Student: The site on this target, an intradiol ring-cleavage dioxygenase domain-containing protein, mixes hydrophobic side chains with charged and polar ones. How does an antibody Fv cover the greasy parts without stranding the polar groups?

The target sequence is: MRLRRRLLAAGLGLPFLAWRAATAQGLRPTPACGGAEASAQATPPQTAGPFYIPDSPRRASLLEPGETAPRLLLVGRVLTTDCRPVGGALLDVWHCDAAGRYDNAGFRYRGHLFADASGGYRLETVVPGLYPGRTRHIHIRVQAPGGQPLTTQLYFPGEPGNAADGLWQQALEIAPTGTSLRAPQAGRFDFVLAA

The starting design is: VH: EVQLVESGGGLVQPGGSLRLSCATSGFTFSDDWMSWVRQAPGKGLVWIGEVDPDGTTTNYTPSLKDQFTISRDNAKNTLYLQMNSLRAEDTAVYYCTRLVMFYAGRINRIAAYWGQGTLVTVSS VL: DIQMTQSPSSLSASVGDRVTITCRASQDINDRLNWYQQKPGKAPKLLIYYADILQSGVPSRFSGSGSGTDFTFTISSLQPEDIATYYCQQNYSLPFTFGQGTKLEIK

A model of the two together, with the target as the first chain:
């Protein structure tokens, strides 16, 4: 890979330094938050399911050494319903492997990270496989400092199984942010927490 | 908007007892762990202990466990510290704290909100 | 109990200087390390948690780093309002002990 990813913009928002801060810093505002008196609906909660394991490792990349599964780059912001950034928010992520199996003995494809001061986050992982009876999804728990955690699931647009999965919601779909023949699958999801 | 207001400090003789209160507002008190920390004049911070949201689990610095009792009244949004058998070395400012808890690990409570403290002076 | 040792115990620096304070834990505490600022006559204020996460509203000149046993707190360009005593605290294992403090003064 000869070109570096141009997501190196820092959380400081300085225009002459934008090239070196390859995080969520350069993201456009959450669409519902673009108006003069903007507000956004809180992200719908969903069940954790049976496979959450506490005390995951702190990391922003869930890739394993020698990773061969299709890659996913997930970016976004954590906001309140009145569109204020939630700096330092915790994101705790777990999903199955490309074969649809969860690691219940260790922490493969499990980890937590913190949003930056602008509420921005960046997660590298793989595209999960299909767990029996479910469409493709990622589990995530998001918590503002001092708040109650939001537990939910994120979904992929265009999955054949979405319509048959009783938990699927369109509001929980990852928005594609770009395509390339050789780039990882890239998507955006902004979390909106009730205050 | 989170407010923690300690009260009940004052002068007390050695061997005496005192109960401190921390009145809270601006958050759902019954959801959060609470804690007490003290600071003797000119000295550093000393963790006293904590209590869970429903008041059933308390943890203390071991050397203070027999002397201090932390309790809470969720109907009144108030945290308490009962102090017994007070000695001169217990002279300090006593701080009430609200703990932020992250659910990413087993122990992750952080004193993010502090009251302004109440002074207890133990002197004859 | 986990002992937290800060260095230095006091220091003087000029406005604009880079200031570094260290904190050493007596055993591995992962990233469960908090930094507090206490201005004279005031309650402590949380600045940094999880070793390097800035609390909301804290200026970006403050930063933290480290994991395991050795931790560093940095003020990139000292300001007059940064006169305070700084404390580290571990919240890895009960009791949640503090360092002894570092008093920072302006020359």
């Amino acid at each position: 890979m000869r070109l570096r990813r141009r997501l190196l913009a820092a959380g400081l928002g300085l225009p002459f330094l934008a090239w070196r801060a390859a995080t969520a810093q350069g993201l456009r505002p959450t669409p519902a938050c673009g108006g003069a008196e903007a507000s956004a609906q809180a992200t719908p909660p969903q069940t954790a399911g049976p496979f959450y394991i506490p005390d995951s490792p702190r990391r922003a990349s869930l890739l394993e050494p020698g990773e061969t599964a299709p890659r996913l780059l997930l970016v976004g912001r954590v906001l309140t319903t009145d569109c204020r950034p939630v700096g330092g928010a915790l994101l705790d992520v777990w999903h199955c492997d490309a074969a649809g199996r969860y690691d219940n003995a260790g922490f493969r494809y499990r980890g937590h990270l913190f949003a930056d001061a602008s509420g921005g986050y960046r997660l590298e992982t793989v595209v999960p496989g299909l767990y029996p009876g479910r469409t493709r999804h990622i589990h995530i728990r998001v918590q503002a400092p001092g708040g109650q955690p939001l537990t939910t699931q994120l979904y992929f647009p265009g999955e054949p199984g979405n319509a048959a999965d009783g938990l699927w919601q369109q509001a929980l779909e990852i928005a594609p942010t770009g395509t390339s023949l050789r780039a990882p699958q890239a998507g955006r999801f902004d979390f909106v927490l009730a205050a | 908007e989170v407010q923690l207001v300690e009260s009940g400090g004052g002068l007390v003789q050695p061997g005496g007892s005192l109960r401190l209160s921390c009145a809270t507002s601006g958050f759902t008190f019954s959801d959060d762990w609470m804690s007490w920390v003290r600071q003797a004049p000119g000295k550093g911070l000393v963790w006293i202990g904590e209590v869970d949201p429903d008041g059933t689990t308390t943890n203390y610095t071991p050397s203070l466990k027999d002397q201090f009792t932390i309790s809470r009244d969720n109907a009144k949004n108030t945290l308490y510290l009962q102090m017994n058998s007070l000695r001169a070395e217990d002279t300090a400012v006593y701080y009430c704290t609200r703990l932020v808890m992250f659910y990413a690990g087993r122990i992750n409570r952080i004193a993010a909100y502090w009251g302004q403290g109440t002074l207890v002076t133990v002197s004859s | 109990d986990i002992q937290m040792t800060q260095s230095p115990s006091s220091l003087s620096a000029s406005v604009g200087d880079r200031v570094t304070i260290t904190c050493r834990a007596s055993q591995d505490i992962n990233d469960r390390l908090n930094w507090y600022q206490q201005k004279p006559g005031k309650a402590p204020k949380l600045l940094i948690y999880y070793a390097d996460i800035l609390q909301s509203g804290v200026p970006s000149r403050f930063s933290g780093s480290g994991s395991g046993t050795d931790f560093t707190f940095t003020i990139s360009s000292l300001q007059p309002e940064d006169i305070a005593t700084y404390y580290c605290q571990q919240n890895y294992s009960l009791p949640f002990t503090f360092g002894q403090g570092t008093k920072l003064e302006i020359k």

Tutor: We can follow that through mutations. All structures and changes in binding here come from computer prediction rather than laboratory measurement. Numbering runs sequentially along each chain, not by an antibody scheme.

Student: The first trial is heavy-chain F102W, in CDR-H3. The phenylalanine rests against target L90, F114 and P145. What does a bigger ring do?

Tutor: Predicted affinity falls sharply, and no reliable bound arrangement emerges. The indole may be too bulky for this hydrophobic patch.

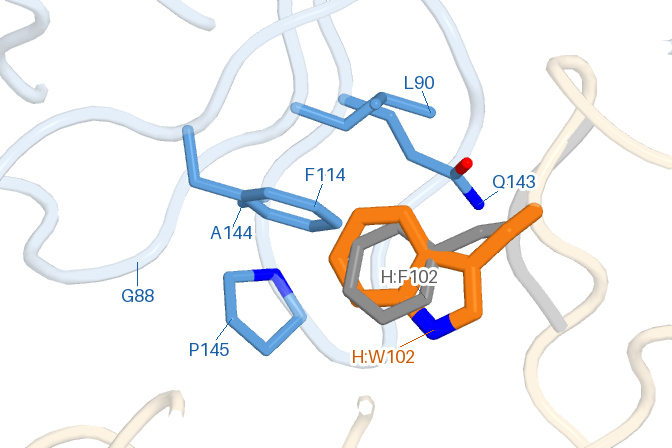
Heavy-chain F102W near target L90, F114 and P145, with the old side chain gray, the new one orange and target residues blue. Here and below, any dashes link polar atoms that lie close in one sampled model; the description keeps to bonds found in a majority of the models.

Student: What about heavy-chain R106Y? This CDR-H3 arginine only grazes target D55.

Tutor: It ranks lower than the start, and the tyrosine cannot be placed with confidence. A positive charge near the aspartate may help even without close contact.

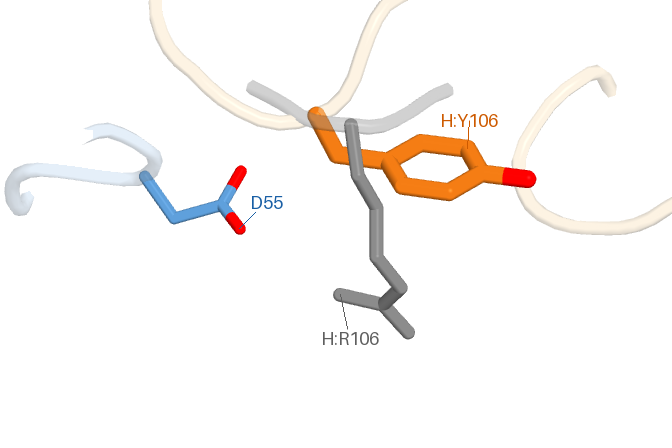
Heavy-chain R106Y beside target D55.

Student: Next is heavy-chain F102W+Y103F. F102 lies on the hydrophobic patch, while Y103 sits against target Q143 and P149 and hydrogen-bonds to Q143 through its backbone.

Tutor: The pair is predicted to be severely damaging, leaving the pose uncertain. F102W already does that alone, so we learn little about Y103F.

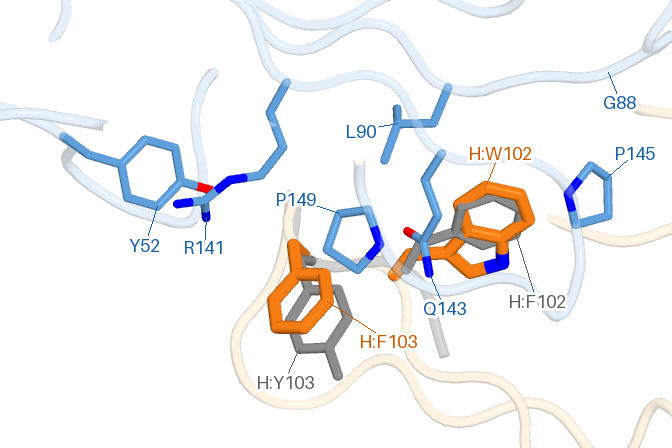
Heavy-chain F102W+Y103F with target L90, Q143, P145 and P149.

Student: Light-chain D31, in CDR-L1, forms a salt bridge with target R58. How does D31L fare?

Tutor: The modelled interface deteriorates greatly, with no dependable structure to inspect. Leucine is similar in shape to aspartate but uncharged, so losing the salt bridge is the likely cost.

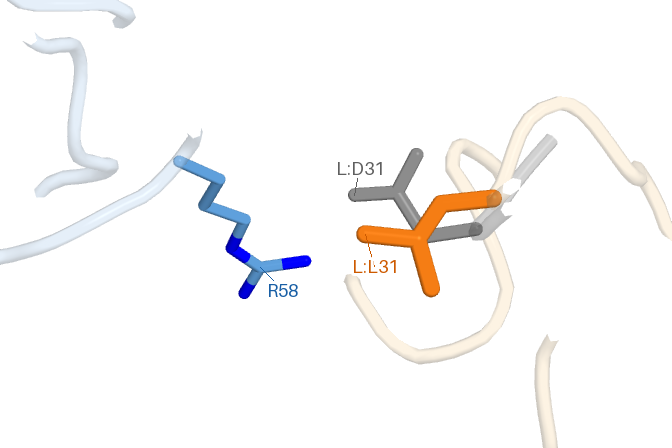
Light-chain D31L beside target R58.

Student: And light-chain I53V, in CDR-L2? The isoleucine leans on target R58 and F114.

Tutor: Predicted affinity falls. The valine's contacts are unresolved, but with one carbon fewer it may not reach those side chains as well.

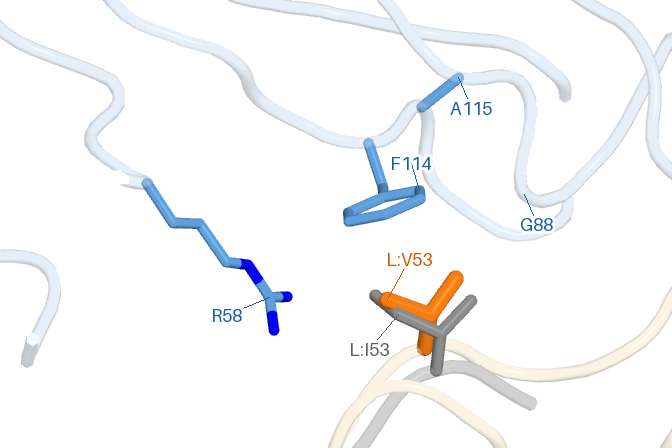
Light-chain I53V near target R58 and F114.

Student: Light-chain R32, in CDR-L1, has no consistent contact with the target. What happens with R32V?

Tutor: It ranks far lower, without a trustworthy pose. Direct contacts don't explain this. The arginine might support neighbouring loops or attract target D55 from a distance.

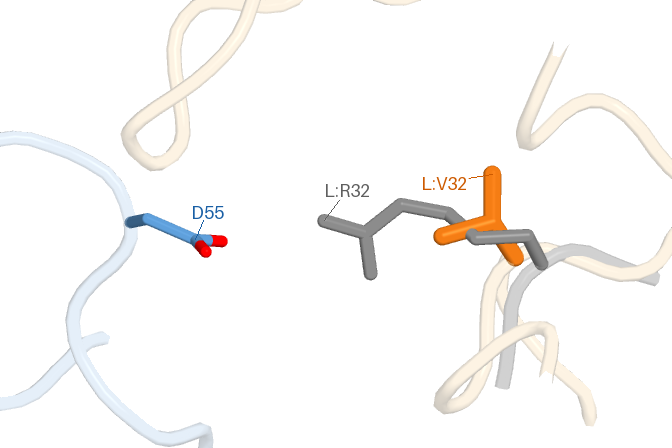
Light-chain R32V with target D55.

Student: Light-chain D52, in CDR-L2, also makes a salt bridge to target R58. What does D52Y do?

Tutor: It is predicted to be damaging. Where the tyrosine settles is unclear, but it presumably cannot replace a negative charge beside that arginine. The start remains the working design.

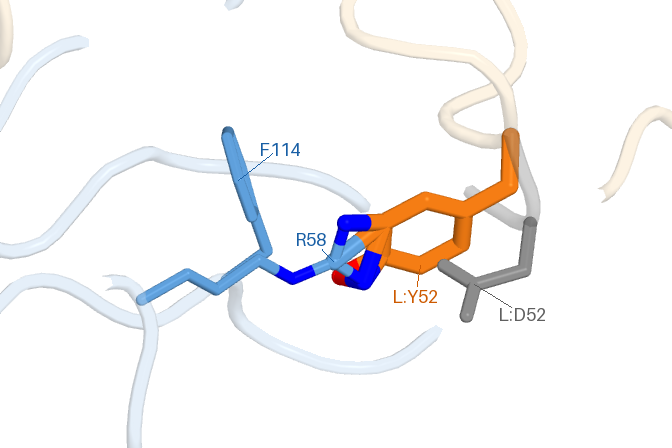
Light-chain D52Y near target R58 and F114.

Student: Back in CDR-H3, heavy-chain G105 just brushes target D55. What about G105N?

Tutor: Predicted affinity rises substantially, and this becomes the working design. The asparagine hydrogen-bonds to target D55, and heavy-chain R106 now rests on target P54. The gain plausibly comes from putting a side chain within reach of the target where glycine offers none.

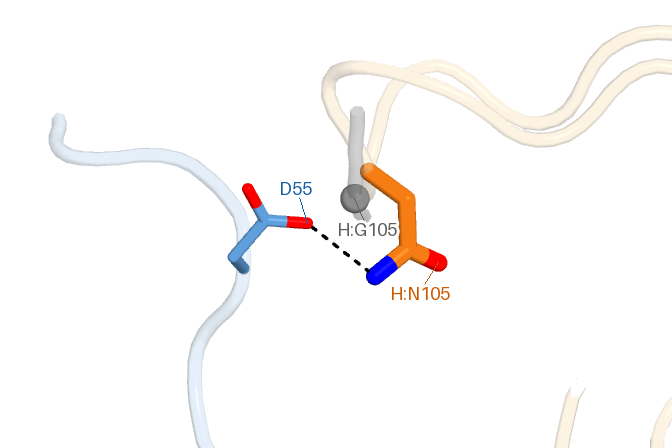
Heavy-chain G105N beside target D55.

Student: On that background comes heavy-chain Y103F + light-chain Y50F. Here Y103 contacts target Q143 and P149, its backbone bonding to target Y52 and Q143. Y50, in CDR-L2, covers target L90 and F114, its backbone bonding to R58.

Tutor: Together they rank far lower. Heavy-chain F103 lies against target R141 and P149 and keeps the bond to Q143, but not to Y52. Light-chain F50 retains target R58 and F114 but leaves L90. Heavy-chain R106 loses target P54, although hydrogen bonds appear from heavy-chain D31 to target Q148 and from light-chain Y49 to target G88. The losses may outweigh the gains, but this trial cannot assign blame to either mutation.

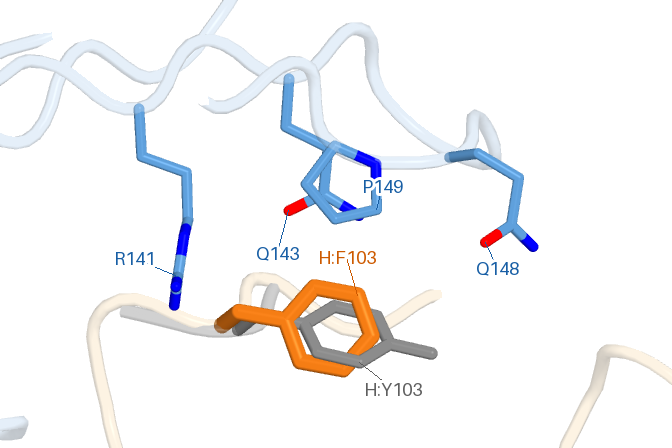
Heavy-chain Y103F among target R141, Q143, Q148 and P149.

Student: Light-chain Y49 is a framework residue that skims target G88 and P145 in the working design. What follows from Y49R?

Tutor: A large fall in predicted affinity. The arginine settles against target P145 and the binder shifts. Heavy-chain V100, M101 and F102 lose their respective contacts with target G146, Q143 and L90. Heavy-chain F102 now bonds to the target G146 backbone, and Y103 reaches target G88 and L90. This rearranged CDR-H3 probably fits less well.

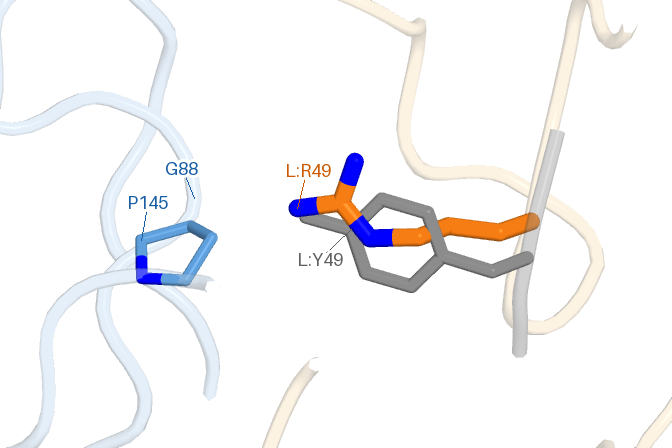
Light-chain Y49R near target G88 and P145.

Student: What about heavy-chain Y103F alone, again with the tyrosine on target Q143 and P149?

Tutor: It is predicted to be tolerated, ranking about the same, so the working design keeps tyrosine. The backbone bonds to target Y52 and Q143 persist, and the ring touches D92, R141, Q143 and P149. The hydroxyl seems dispensable in this background.

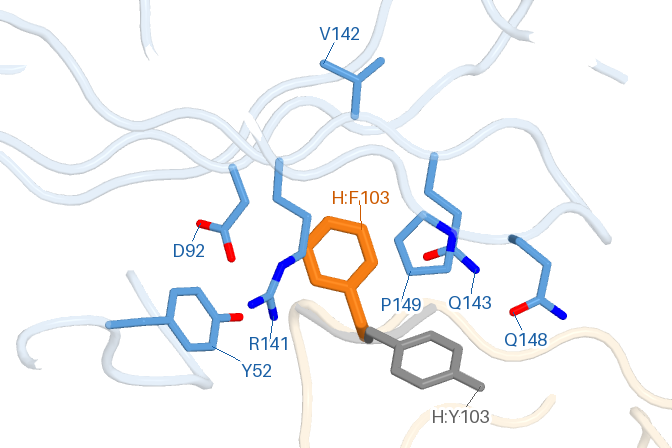
Heavy-chain Y103F with target Y52, D92, R141, Q143 and P149.

Student: Heavy-chain A104, in CDR-H3, sits against target L90 and D92 and shares a backbone-to-backbone hydrogen bond with D55. How does A104P do?

Tutor: The modelled interface deteriorates severely. Yet the bond survives, proline touches target L90 and H112, and light-chain Y49 gains contacts with target G88 and P145. Apart from the loss of target D92, the contacts offer little explanation. Proline's rigid ring may strain the loop.

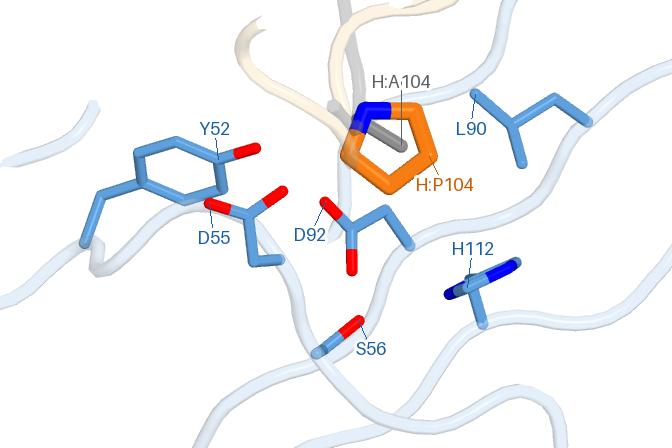
Heavy-chain A104P among target D55, L90, D92 and H112.

Student: And heavy-chain F102T? In the working design, that phenylalanine lies on target L90 and P145.

Tutor: It ranks far lower and yields no convincing pose. Since both small, polar threonine and bulky tryptophan fare badly, this spot appears to suit a hydrophobic group of about phenylalanine's size.

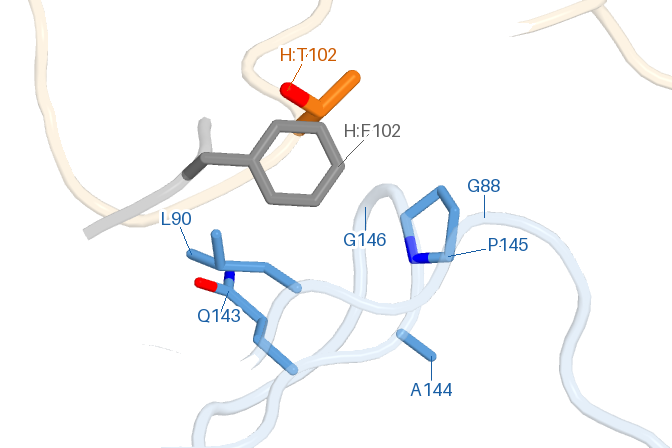
Heavy-chain F102T near target L90, Q143 and P145.

Student: Now take heavy-chain N105L + light-chain Y49R. The asparagine hydrogen-bonds to target D55, and the tyrosine lightly touches target G88 and P145.

Tutor: The combination is predicted to be advantageous, and both mutations enter the working design. Leucine gives up the hydrogen bond and nestles against target L90 and H112, while the arginine only grazes P145. Heavy-chain Y103, A104 and R106 lose contacts with target Y52, L90 and P54, respectively.

Light-chain Y49R alone is very damaging, so leucine appears to help when that arginine is present, probably by burying hydrophobic surface. Without N105L alone, we cannot tell whether the arginine contributes. Asparagine and leucine seem to offer different ways of engaging the target from this position.

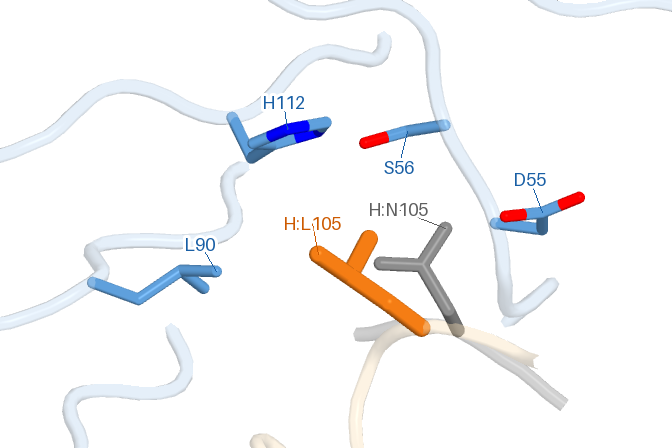
Heavy-chain N105L with target D55, L90 and H112.

Student: What does light-chain Y50F do here? The tyrosine rests on target F114, with its backbone bonded to R58.

Tutor: The modelled interface improves, and the mutation is kept. Phenylalanine preserves those contacts, and heavy-chain R98 gains a hydrogen bond to the backbone of target G146. Removing the hydroxyl may let the binder seat differently, though the local contacts don't show why. The same mutation belongs to a very damaging pair with heavy-chain Y103F, so its effect probably depends on the surrounding sequence.

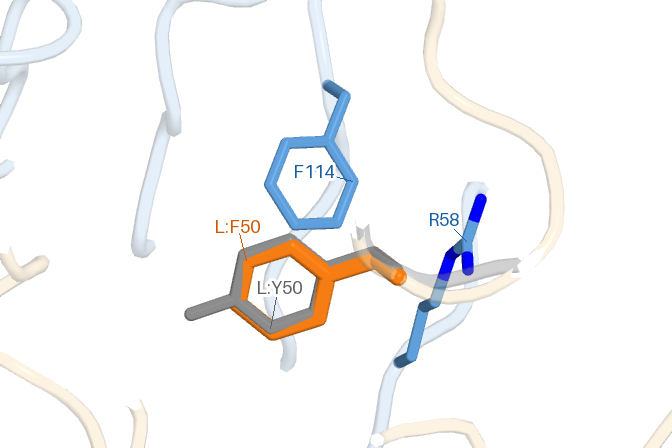
Light-chain Y50F beside target R58 and F114.

Student: Which design ranks highest overall?

Tutor: The one carrying heavy-chain G105L and light-chain Y49R+Y50F relative to the start. It ranks far higher than the starting design, and its interface is predicted with confidence.

Its sequence is: VH: EVQLVESGGGLVQPGGSLRLSCATSGFTFSDDWMSWVRQAPGKGLVWIGEVDPDGTTTNYTPSLKDQFTISRDNAKNTLYLQMNSLRAEDTAVYYCTRLVMFYALRINRIAAYWGQGTLVTVSS VL: DIQMTQSPSSLSASVGDRVTITCRASQDINDRLNWYQQKPGKAPKLLIRFADILQSGVPSRFSGSGSGTDFTFTISSLQPEDIATYYCQQNYSLPFTFGQGTKLEIK

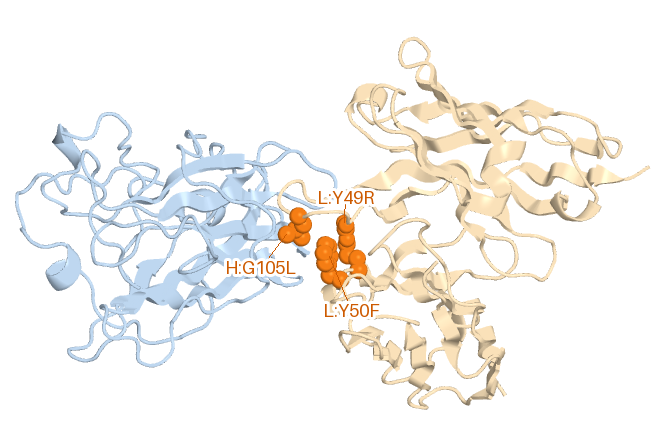
The final complex, with the target pale blue, the binder pale orange and side chains that differ from the start as orange spheres.

Student: So what does this target want from a binder?

Tutor: The predictions favor a CDR-H3 that combines hydrophobic packing with backbone hydrogen bonds. On the heavy chain, that means phenylalanine at 102 against target L90, F114 and P145, an aromatic ring at 103 against target P149, and a side chain at 105 that reaches the target, either asparagine to D55 or, in the best design, leucine to L90 and H112. The backbones of heavy-chain M101 and Y103 hold target Q143, while those of A104 and R106 hold target D55.

On the light chain, they favor aspartates at 31 and 52 around target R58, with a ring at 50 and isoleucine at 53 covering target F114.

They disfavor resizing heavy-chain F102, putting proline at heavy-chain 104, removing either light-chain aspartate or shortening light-chain I53. They also caution against treating lightly engaged positions as free to change: heavy-chain R106Y, light-chain R32V and light-chain Y49R each rank lower on their own.